Binder edits against a YdhG-like domain-containing protein

Target sequence: MTVVDDYISEFPEQTQSIMQQMRTIIHQEAPGVKEKISYGMPTFFTNGNLVHFAGYKKHIGFYPAPSAISQFEDQLKEYKYAKGSVQFPLNQPIPYDLIRKMVQFRVKESDL

Starting nanobody, numbered sequentially along the chain: EVQLVESGGGLVQAGGSLRLSCVASGIHYDFDFNAWYRQPPGNERDWVATIMFGDAEYADSVKGRFTVSRDNAKNTLYLQMNSLEPEDTATYYCWDIIKEIWGQGTLVTVSS

Co-folded model of the target and the binder:
Amino acid sequence: MTVVDDYISEFPEQTQSIMQQMRTIIHQEAPGVKEKISYGMPTFFTNGNLVHFAGYKKHIGFYPAPSAISQFEDQLKEYKYAKGSVQFPLNQPIPYDLIRKMVQFRVKESDL
Amino acid sequence: EVQLVESGGGLVQAGGSLRLSCVASGIHYDFDFNAWYRQPPGNERDWVATIMFGDAEYADSVKGRFTVSRDNAKNTLYLQMNSLEPEDTATYYCWDIIKEIWGQGTLVTVSS
């Protein structure tokens, strides 16, 4: 059982399911990516940090770095977002295809 | 180049309170993705709290006693520390998660 497993286990079932699917997408798109807890949240890294996510009572926070937010801004306009983060409300469908594209972009930008 | 400057440290009796501030040099800094760390004498830096776009996370050792907040009008990050204990003695650092920039630190000493 990993530290990321421990983190996810503290949340309601719906939130756990969402986070496990996001985690799966990250591993699919970034083969060899490693996991840790940084800043109190799941962090996915290679030579440097790639993406983070965190669970909250009413949303998931996704932190794909400022470059990914900027690249995909047109598709993020319906969400609350900032320079390096976006919130996905738990009472709406999670945009897994968009998350996948943002992870793919970060992998290509990070050179390994 | 952005510099983060912490202030508000000092000597306080156990059970007391302090409010730390972190201010950035320059006029366009956003405190959207920041953390507080502390370094007890002779030890490594330990994570204390994170704020990301209005959401906060805390280390177990400070939950219920410390509160991180941001004042957008003043462009200042705060750490409110209540019910301080000698174990809270450390140099406290403000950290930019995205730019990976540390402040210079402010010393907090809690006497019994």

All structures and effects on binding described here are computed predictions, not measurements.

1. If changing binder glycine 54 to aspartate and alanine 56 to threonine in CDR2 were the only difference from the start, would predicted binding remain the same? No, it would increase greatly. The start has no reliable pose, whereas here Asp54 forms a salt bridge with target Lys80 and Thr56 grazes target Tyr56. Charge pairing may help seat the loop, though neither edit is tested alone. This variant becomes the current lead.

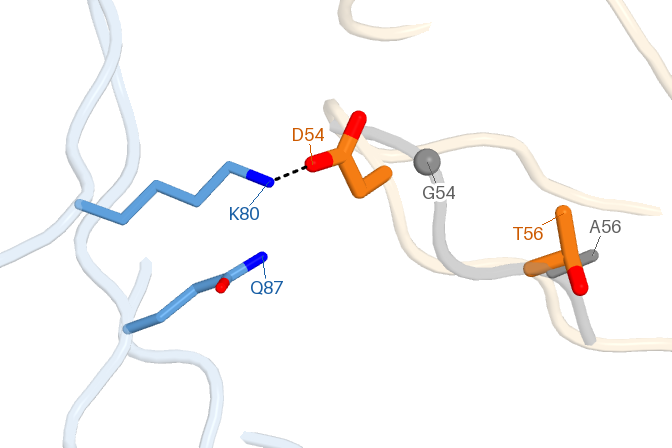
Glycine 54 to aspartate and alanine 56 to threonine near target Lys80 and Gln87, with old side chains gray, new ones orange and target residues blue. The close-ups each come from a single predicted structure, whose polar contacts are dashed; a bond that most other predictions lack is treated as absent in the text.

2. Is the variant changing aspartate 54 to glutamate and aspartate 55 to valine predicted to bind more strongly? No, it appears far weaker, with no dependable pose. Asp54 pairs with target Lys80, while Asp55 lies against target Tyr56 and hydrogen-bonds to target His59 and Tyr63. Glutamate keeps the charge, but valine's side chain cannot make those bonds, a plausible cost.

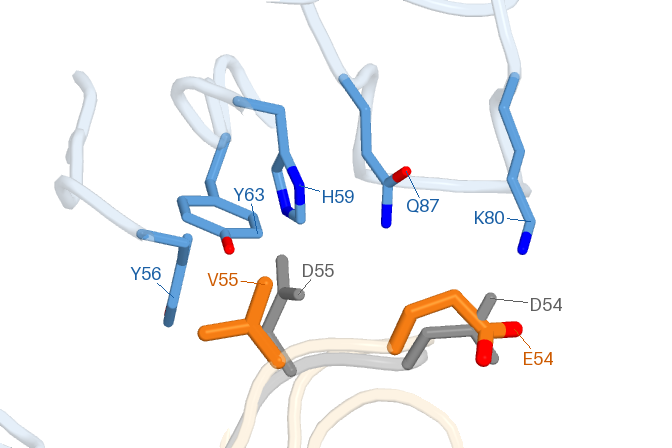
Aspartate 54 to glutamate and aspartate 55 to valine, laid onto the earlier pose near target His59, Tyr63 and Lys80.

3. How should the variant changing phenylalanine 53 to tyrosine and glutamate 57 to glutamine rank in predicted binding? Level with the current lead, which stays. Phe53 rests on target Lys80 and Ala82; Tyr53 instead lies along target Ala82 to Ser85, adding backbone hydrogen bonds. Gln57 keeps glutamate's bond to target Tyr56. Contacts lost by binder Phe33 and Ile98 may offset the gains.

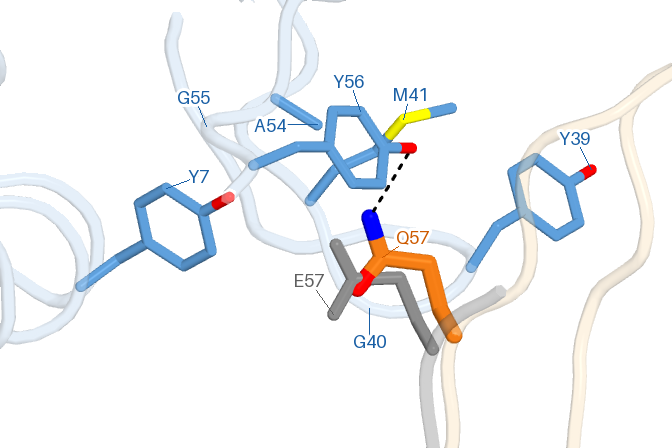
Glutamate 57 to glutamine near target Gly40 and Tyr56.

4. What consequence do threonine 50 to valine and phenylalanine 53 to glutamine have for predicted binding? It becomes weaker. Val50 still touches target Tyr39 but lacks the hydroxyl that bonds to its backbone. Gln53 trades aromatic contact with target Lys80 for contact with target Tyr81 and a bond to target Ser85. Either edit could be responsible.

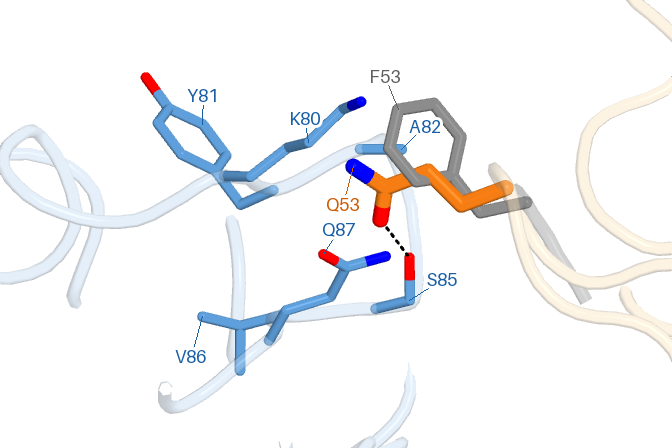
Phenylalanine 53 to glutamine near target Tyr81, Ala82 and Ser85.

5. Would you expect aspartate 32 to asparagine, in CDR1, to loosen the binder's hold? Yes, the predicted hold loosens sharply, and no reliable pose remains. The edit removes a charge while preserving size. Asp32 has no steady target contact in the current lead, so contacts do not explain the result.

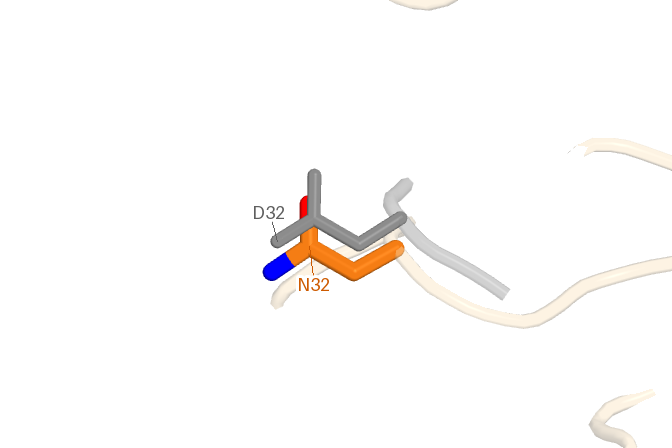
Aspartate 32 to asparagine, with no target residue close enough to draw.

6. Do phenylalanine 33 to valine and methionine 52 to leucine undermine the current lead's predicted binding? Yes, severely, leaving the pose uncertain. Phe33 lies against target Gly84 and Ser85, and Met52 against target Met41 and Tyr63. Both replacements are hydrophobic, so the lost ring or altered shape may matter more than polarity.

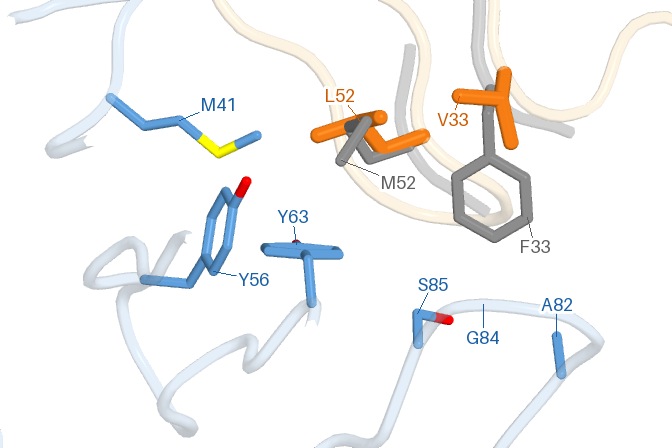
Phenylalanine 33 to valine and methionine 52 to leucine near target Met41, Tyr63 and Ser85.

7. If aspartate 55 to leucine were the only difference from the current lead, would predicted binding remain the same? No, it would fall steeply, without a settled pose. Leucine is similar in size but cannot hydrogen-bond to target His59 and Tyr63. This isolated edit suggests that the site needs aspartate's polar tip.

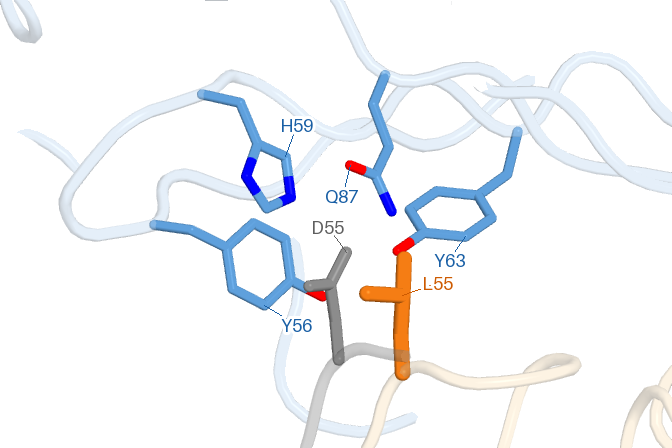
Aspartate 55 to leucine near target Tyr56, His59 and Tyr63.

8. Is the threonine 50 to tyrosine variant predicted to bind more strongly? No, it appears weaker. The pose shifts, and Tyr50 meets target Tyr56 instead of bonding to the backbone of target Tyr39. Binder Asp32 and Tyr37 gain hydrogen bonds, but Phe33 and Met52 lose packing. The ring seems too bulky for threonine's place.

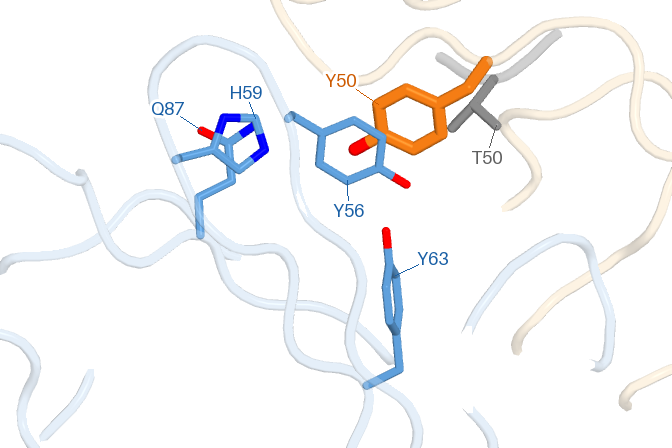
Threonine 50 to tyrosine near target Tyr56 and Tyr63, with the old binder laid onto the new pose.

9. How should the variant changing phenylalanine 33 to tyrosine and threonine 50 to lysine rank in predicted binding? Far below the current lead, with no trustworthy pose. One edit adds a hydroxyl to the ring beside target Gly84; the other puts a long, charged chain beside target Tyr39. Either may fit poorly.

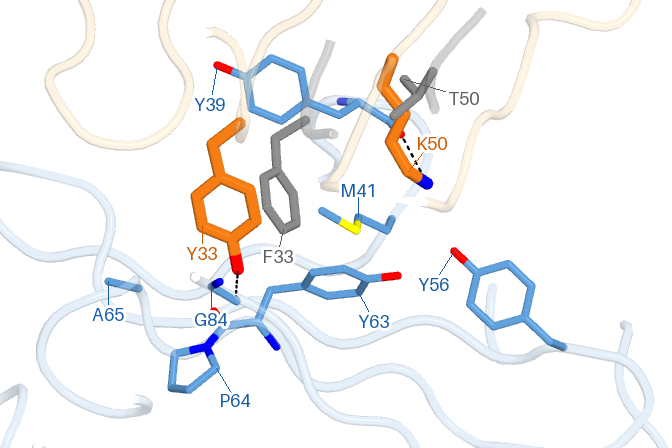
Phenylalanine 33 to tyrosine and threonine 50 to lysine near target Tyr39, Tyr63 and Gly84.

10. What consequence do phenylalanine 53 to isoleucine and aspartate 55 to phenylalanine have for predicted binding? It becomes much weaker, and the pose is unresolved. The binder gives up both its ring against target Lys80 and Ala82 and Asp55's hydrogen bonds. Variant 7 suggests that the second loss could suffice.

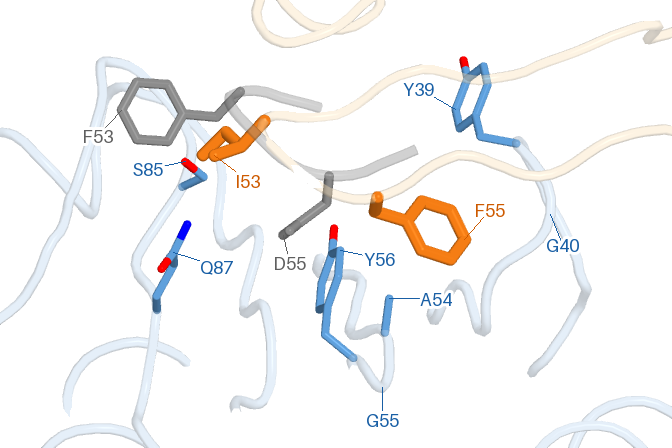
Phenylalanine 53 to isoleucine and aspartate 55 to phenylalanine near target Tyr56, Ser85 and Gln87.

11. Would you expect isoleucine 98 to aspartate and lysine 99 to asparagine, in CDR3, to loosen the hold? No, the predicted hold tightens. Asp98 keeps isoleucine's contact with target Pro66, and Asn99 brushes target Lys83, where Lys99 has no steady partner. A more negative loop plausibly suits that lysine. Binder Asp32 now bonds to target Gly84 and Ser85, while Phe33 leaves them and Asp54's salt bridge disappears. This variant becomes the current lead.

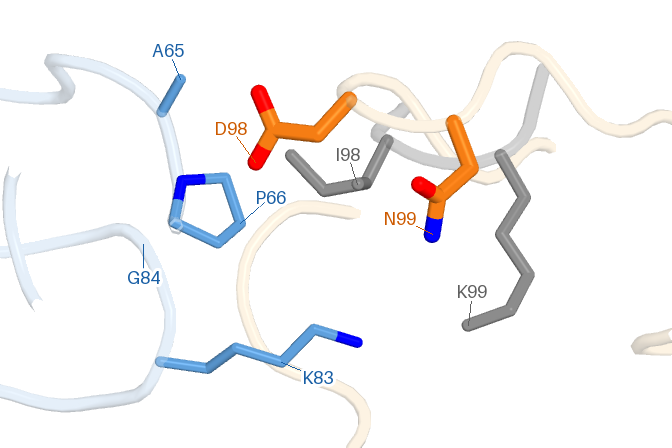
Isoleucine 98 to aspartate and lysine 99 to asparagine near target Pro66 and Lys83.

12. Do aspartate 55 to methionine and tryptophan 95 to phenylalanine undermine predicted binding? Yes, they weaken it. Met55 touches target Tyr56 and His59 but loses aspartate's bonds, now made to target His59 and Gln87. Phe95 touches target Tyr39 but lacks the ring nitrogen for tryptophan's hydrogen bond. Packing apparently does not replace these polar contacts.

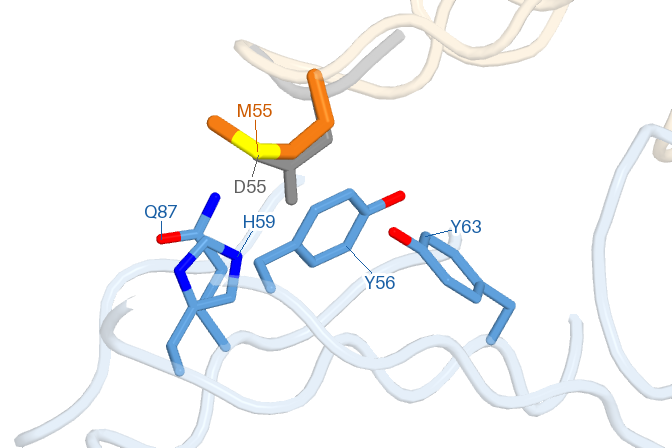
Aspartate 55 to methionine near target Tyr56, His59 and Gln87.

13. If methionine 52 to isoleucine were the only difference from the current lead, would predicted binding remain the same? No, it would increase. Ile52 keeps contact with target Tyr63 but drops target Met41, while binder Phe53 gains target Tyr81. A shorter, stiffer side chain branched near the backbone may help CDR2 settle. This variant becomes the current lead.

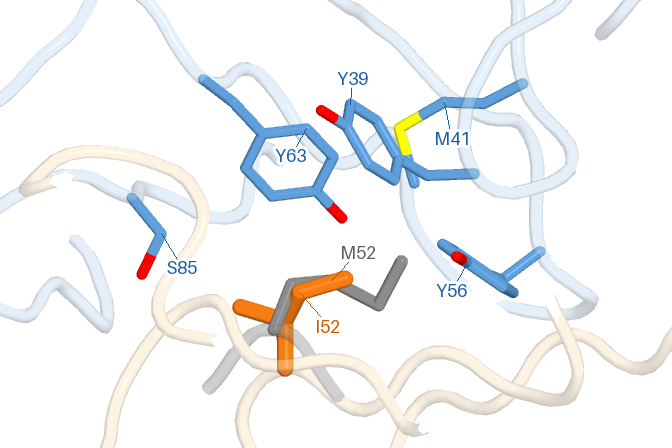
Methionine 52 to isoleucine near target Met41 and Tyr63.

14. Is the variant changing isoleucine 52 to valine and isoleucine 97 to tryptophan predicted to bind more strongly? Yes, it appears stronger. Val52 still meets target Tyr63. Ile97 reaches only target Tyr39, whereas Trp97 also covers target His52, Tyr63, Ala65 and Gly84, and binder Phe33 and Trp95 gain contact with target Tyr39. The broad ring probably suits this aromatic patch, though its effect is not isolated. This variant becomes the current lead.

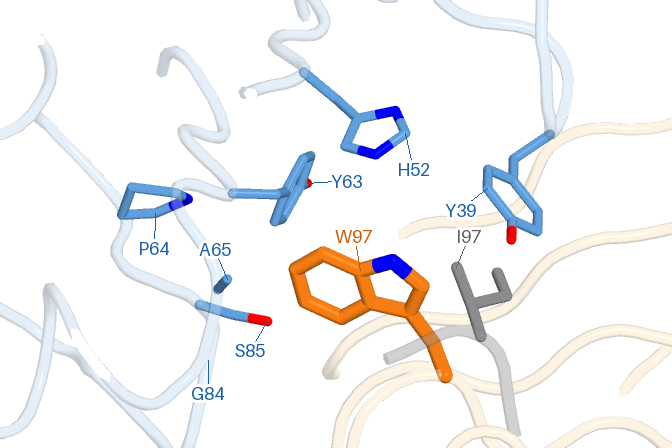
Isoleucine 97 to tryptophan near target Tyr39, His52 and Tyr63.

15. How should the variant changing phenylalanine 33 to tryptophan and threonine 56 to alanine rank in predicted binding? Far below the current lead. Trp33 adds target His52 to Phe33's partners, target Tyr39, Met41 and Tyr63. However, binder Trp97 loses target Tyr63 and Trp95 loses its hydrogen bond, suggesting crowding. Ala56, like threonine, only skims target Tyr56, but may still contribute.

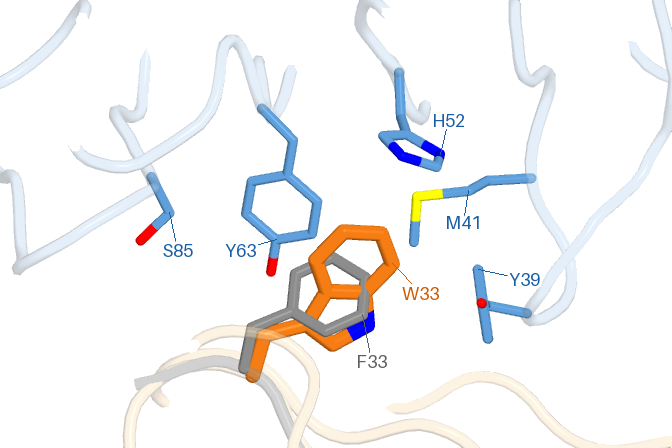
Phenylalanine 33 to tryptophan near target Tyr39, Met41, His52 and Tyr63.

16. What consequence do alanine 35 to methionine and aspartate 98 to proline have for predicted binding? It becomes much weaker. Met35, in CDR1, presses on target Tyr39, which alanine scarcely reaches, while binder Tyr37 and Trp95 lose interactions with it. Pro98 keeps target Pro66 but loses target Lys83. Crowding, lost charge or a constrained loop could each contribute.

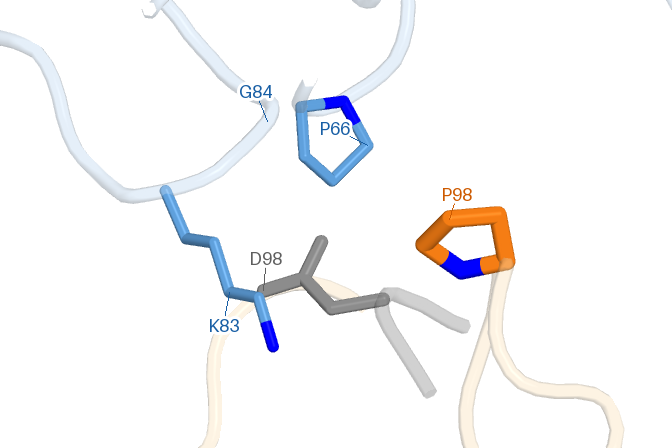
Aspartate 98 to proline near target Pro66 and Lys83.

17. Would you expect aspartate 32 to glutamate and phenylalanine 53 to isoleucine to loosen the hold? Yes, the predicted hold loosens greatly. Glu32 makes additional backbone bonds along target Lys83 to Ser85, but Ile53 loses target Tyr81, Ser85 and Gln87, and binder Asn99 loses its bond to target Lys83. The extra bonds apparently cannot compensate.

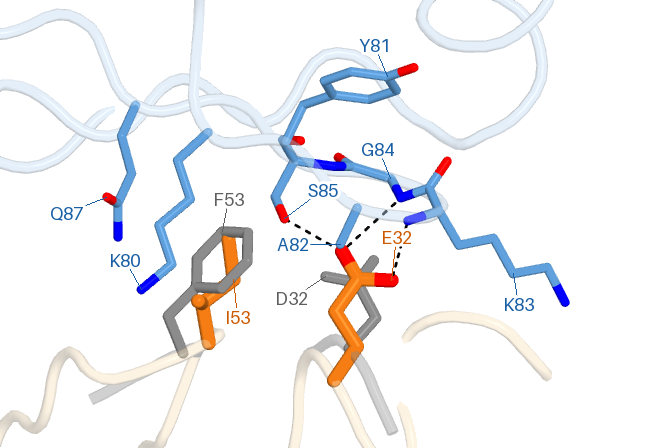
Aspartate 32 to glutamate and phenylalanine 53 to isoleucine along target Lys80 to Ser85.

18. Do phenylalanine 53 to methionine and aspartate 55 to tyrosine undermine predicted binding? Yes, severely. Met53 keeps phenylalanine's partners. Tyr55 still bonds to target His59 but not to target Gln87, and binder Glu57 and Asn99 lose hydrogen bonds. Asp54 regains its salt bridge without rescuing the variant. Aspartate's compactness or charge may matter beyond hydrogen bonding.

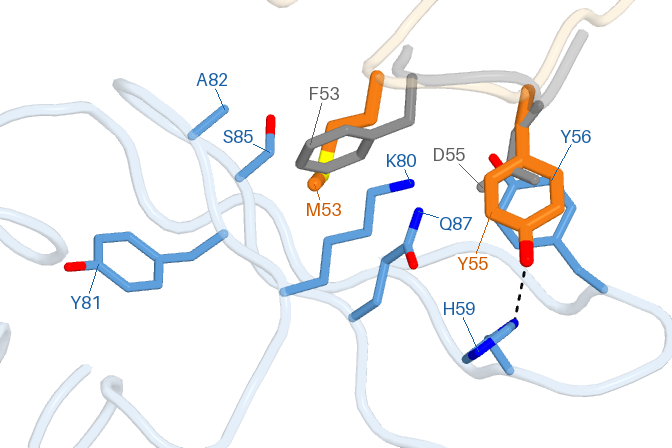
Phenylalanine 53 to methionine and aspartate 55 to tyrosine near target His59, Lys80 and Gln87.

19. If valine 52 to threonine and glutamate 57 to phenylalanine were the only differences from the current lead, would predicted binding remain the same? No, it would drop sharply. Thr52 gains a hydrogen bond to target Tyr56, while Phe57 loses one and adds contact with target Met41. Binder Thr50 and Trp97 lose packing against target Tyr39, suggesting that added polarity at 52 or bulk at 57 disturbs the fit.

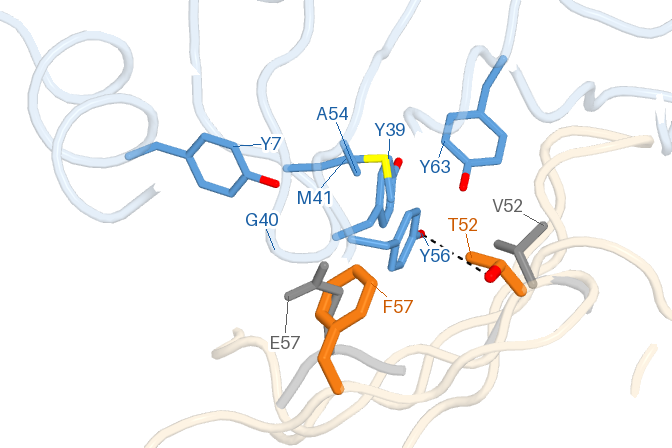
Valine 52 to threonine and glutamate 57 to phenylalanine near target Met41, Tyr56 and Tyr63.

Variant 14 is the best overall, predicted to bind far better than the start through a confidently modelled interface. It carries forward Val52, Asp54, Thr56, Trp97, Asp98 and Asn99.

Final sequence: EVQLVESGGGLVQAGGSLRLSCVASGIHYDFDFNAWYRQPPGNERDWVATIVFDDTEYADSVKGRFTVSRDNAKNTLYLQMNSLEPEDTATYYCWDWDNEIWGQGTLVTVSS

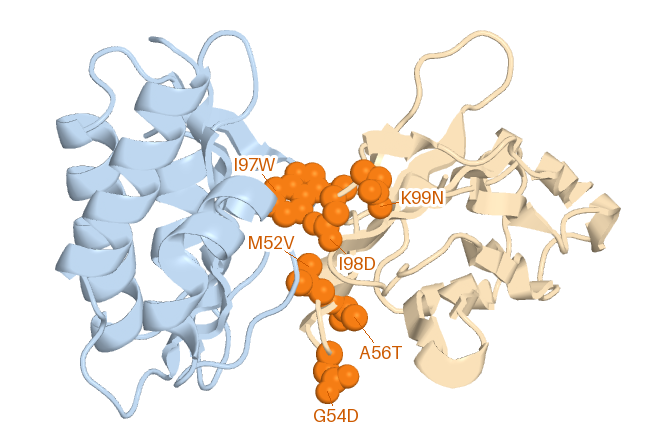
The final complex, with the target pale blue, the binder pale orange and side chains differing from the start as orange spheres.

The predictions favor aromatic packing around target Tyr39 and Tyr63. Binder Phe33 and Trp97 reach both, while Tyr37, Trp47, Trp95 and a small, hydrogen-bonding Thr50 surround target Tyr39. Position 52 does best with a compact, branched hydrophobic side chain, and position 53 with an aromatic ring along the target loop from Lys80 to Ser85.

Around this core, they favor polar partners: binder Asp55 for target His59 and Gln87, Asp32 for target Gly84 and Ser85, glutamate or possibly glutamine at 57 for target Tyr56, and Asp98 with Asn99 near target Lys83. Asp54 is retained, but its salt bridge appears dispensable. The predictions argue against hydrophobic or bulky replacements at 55, neutralizing Asp32 and enlarging Thr50. Paired edits also caution against extra bulk at 33, 35 and 57, where new contacts coincide with losses by their neighbors.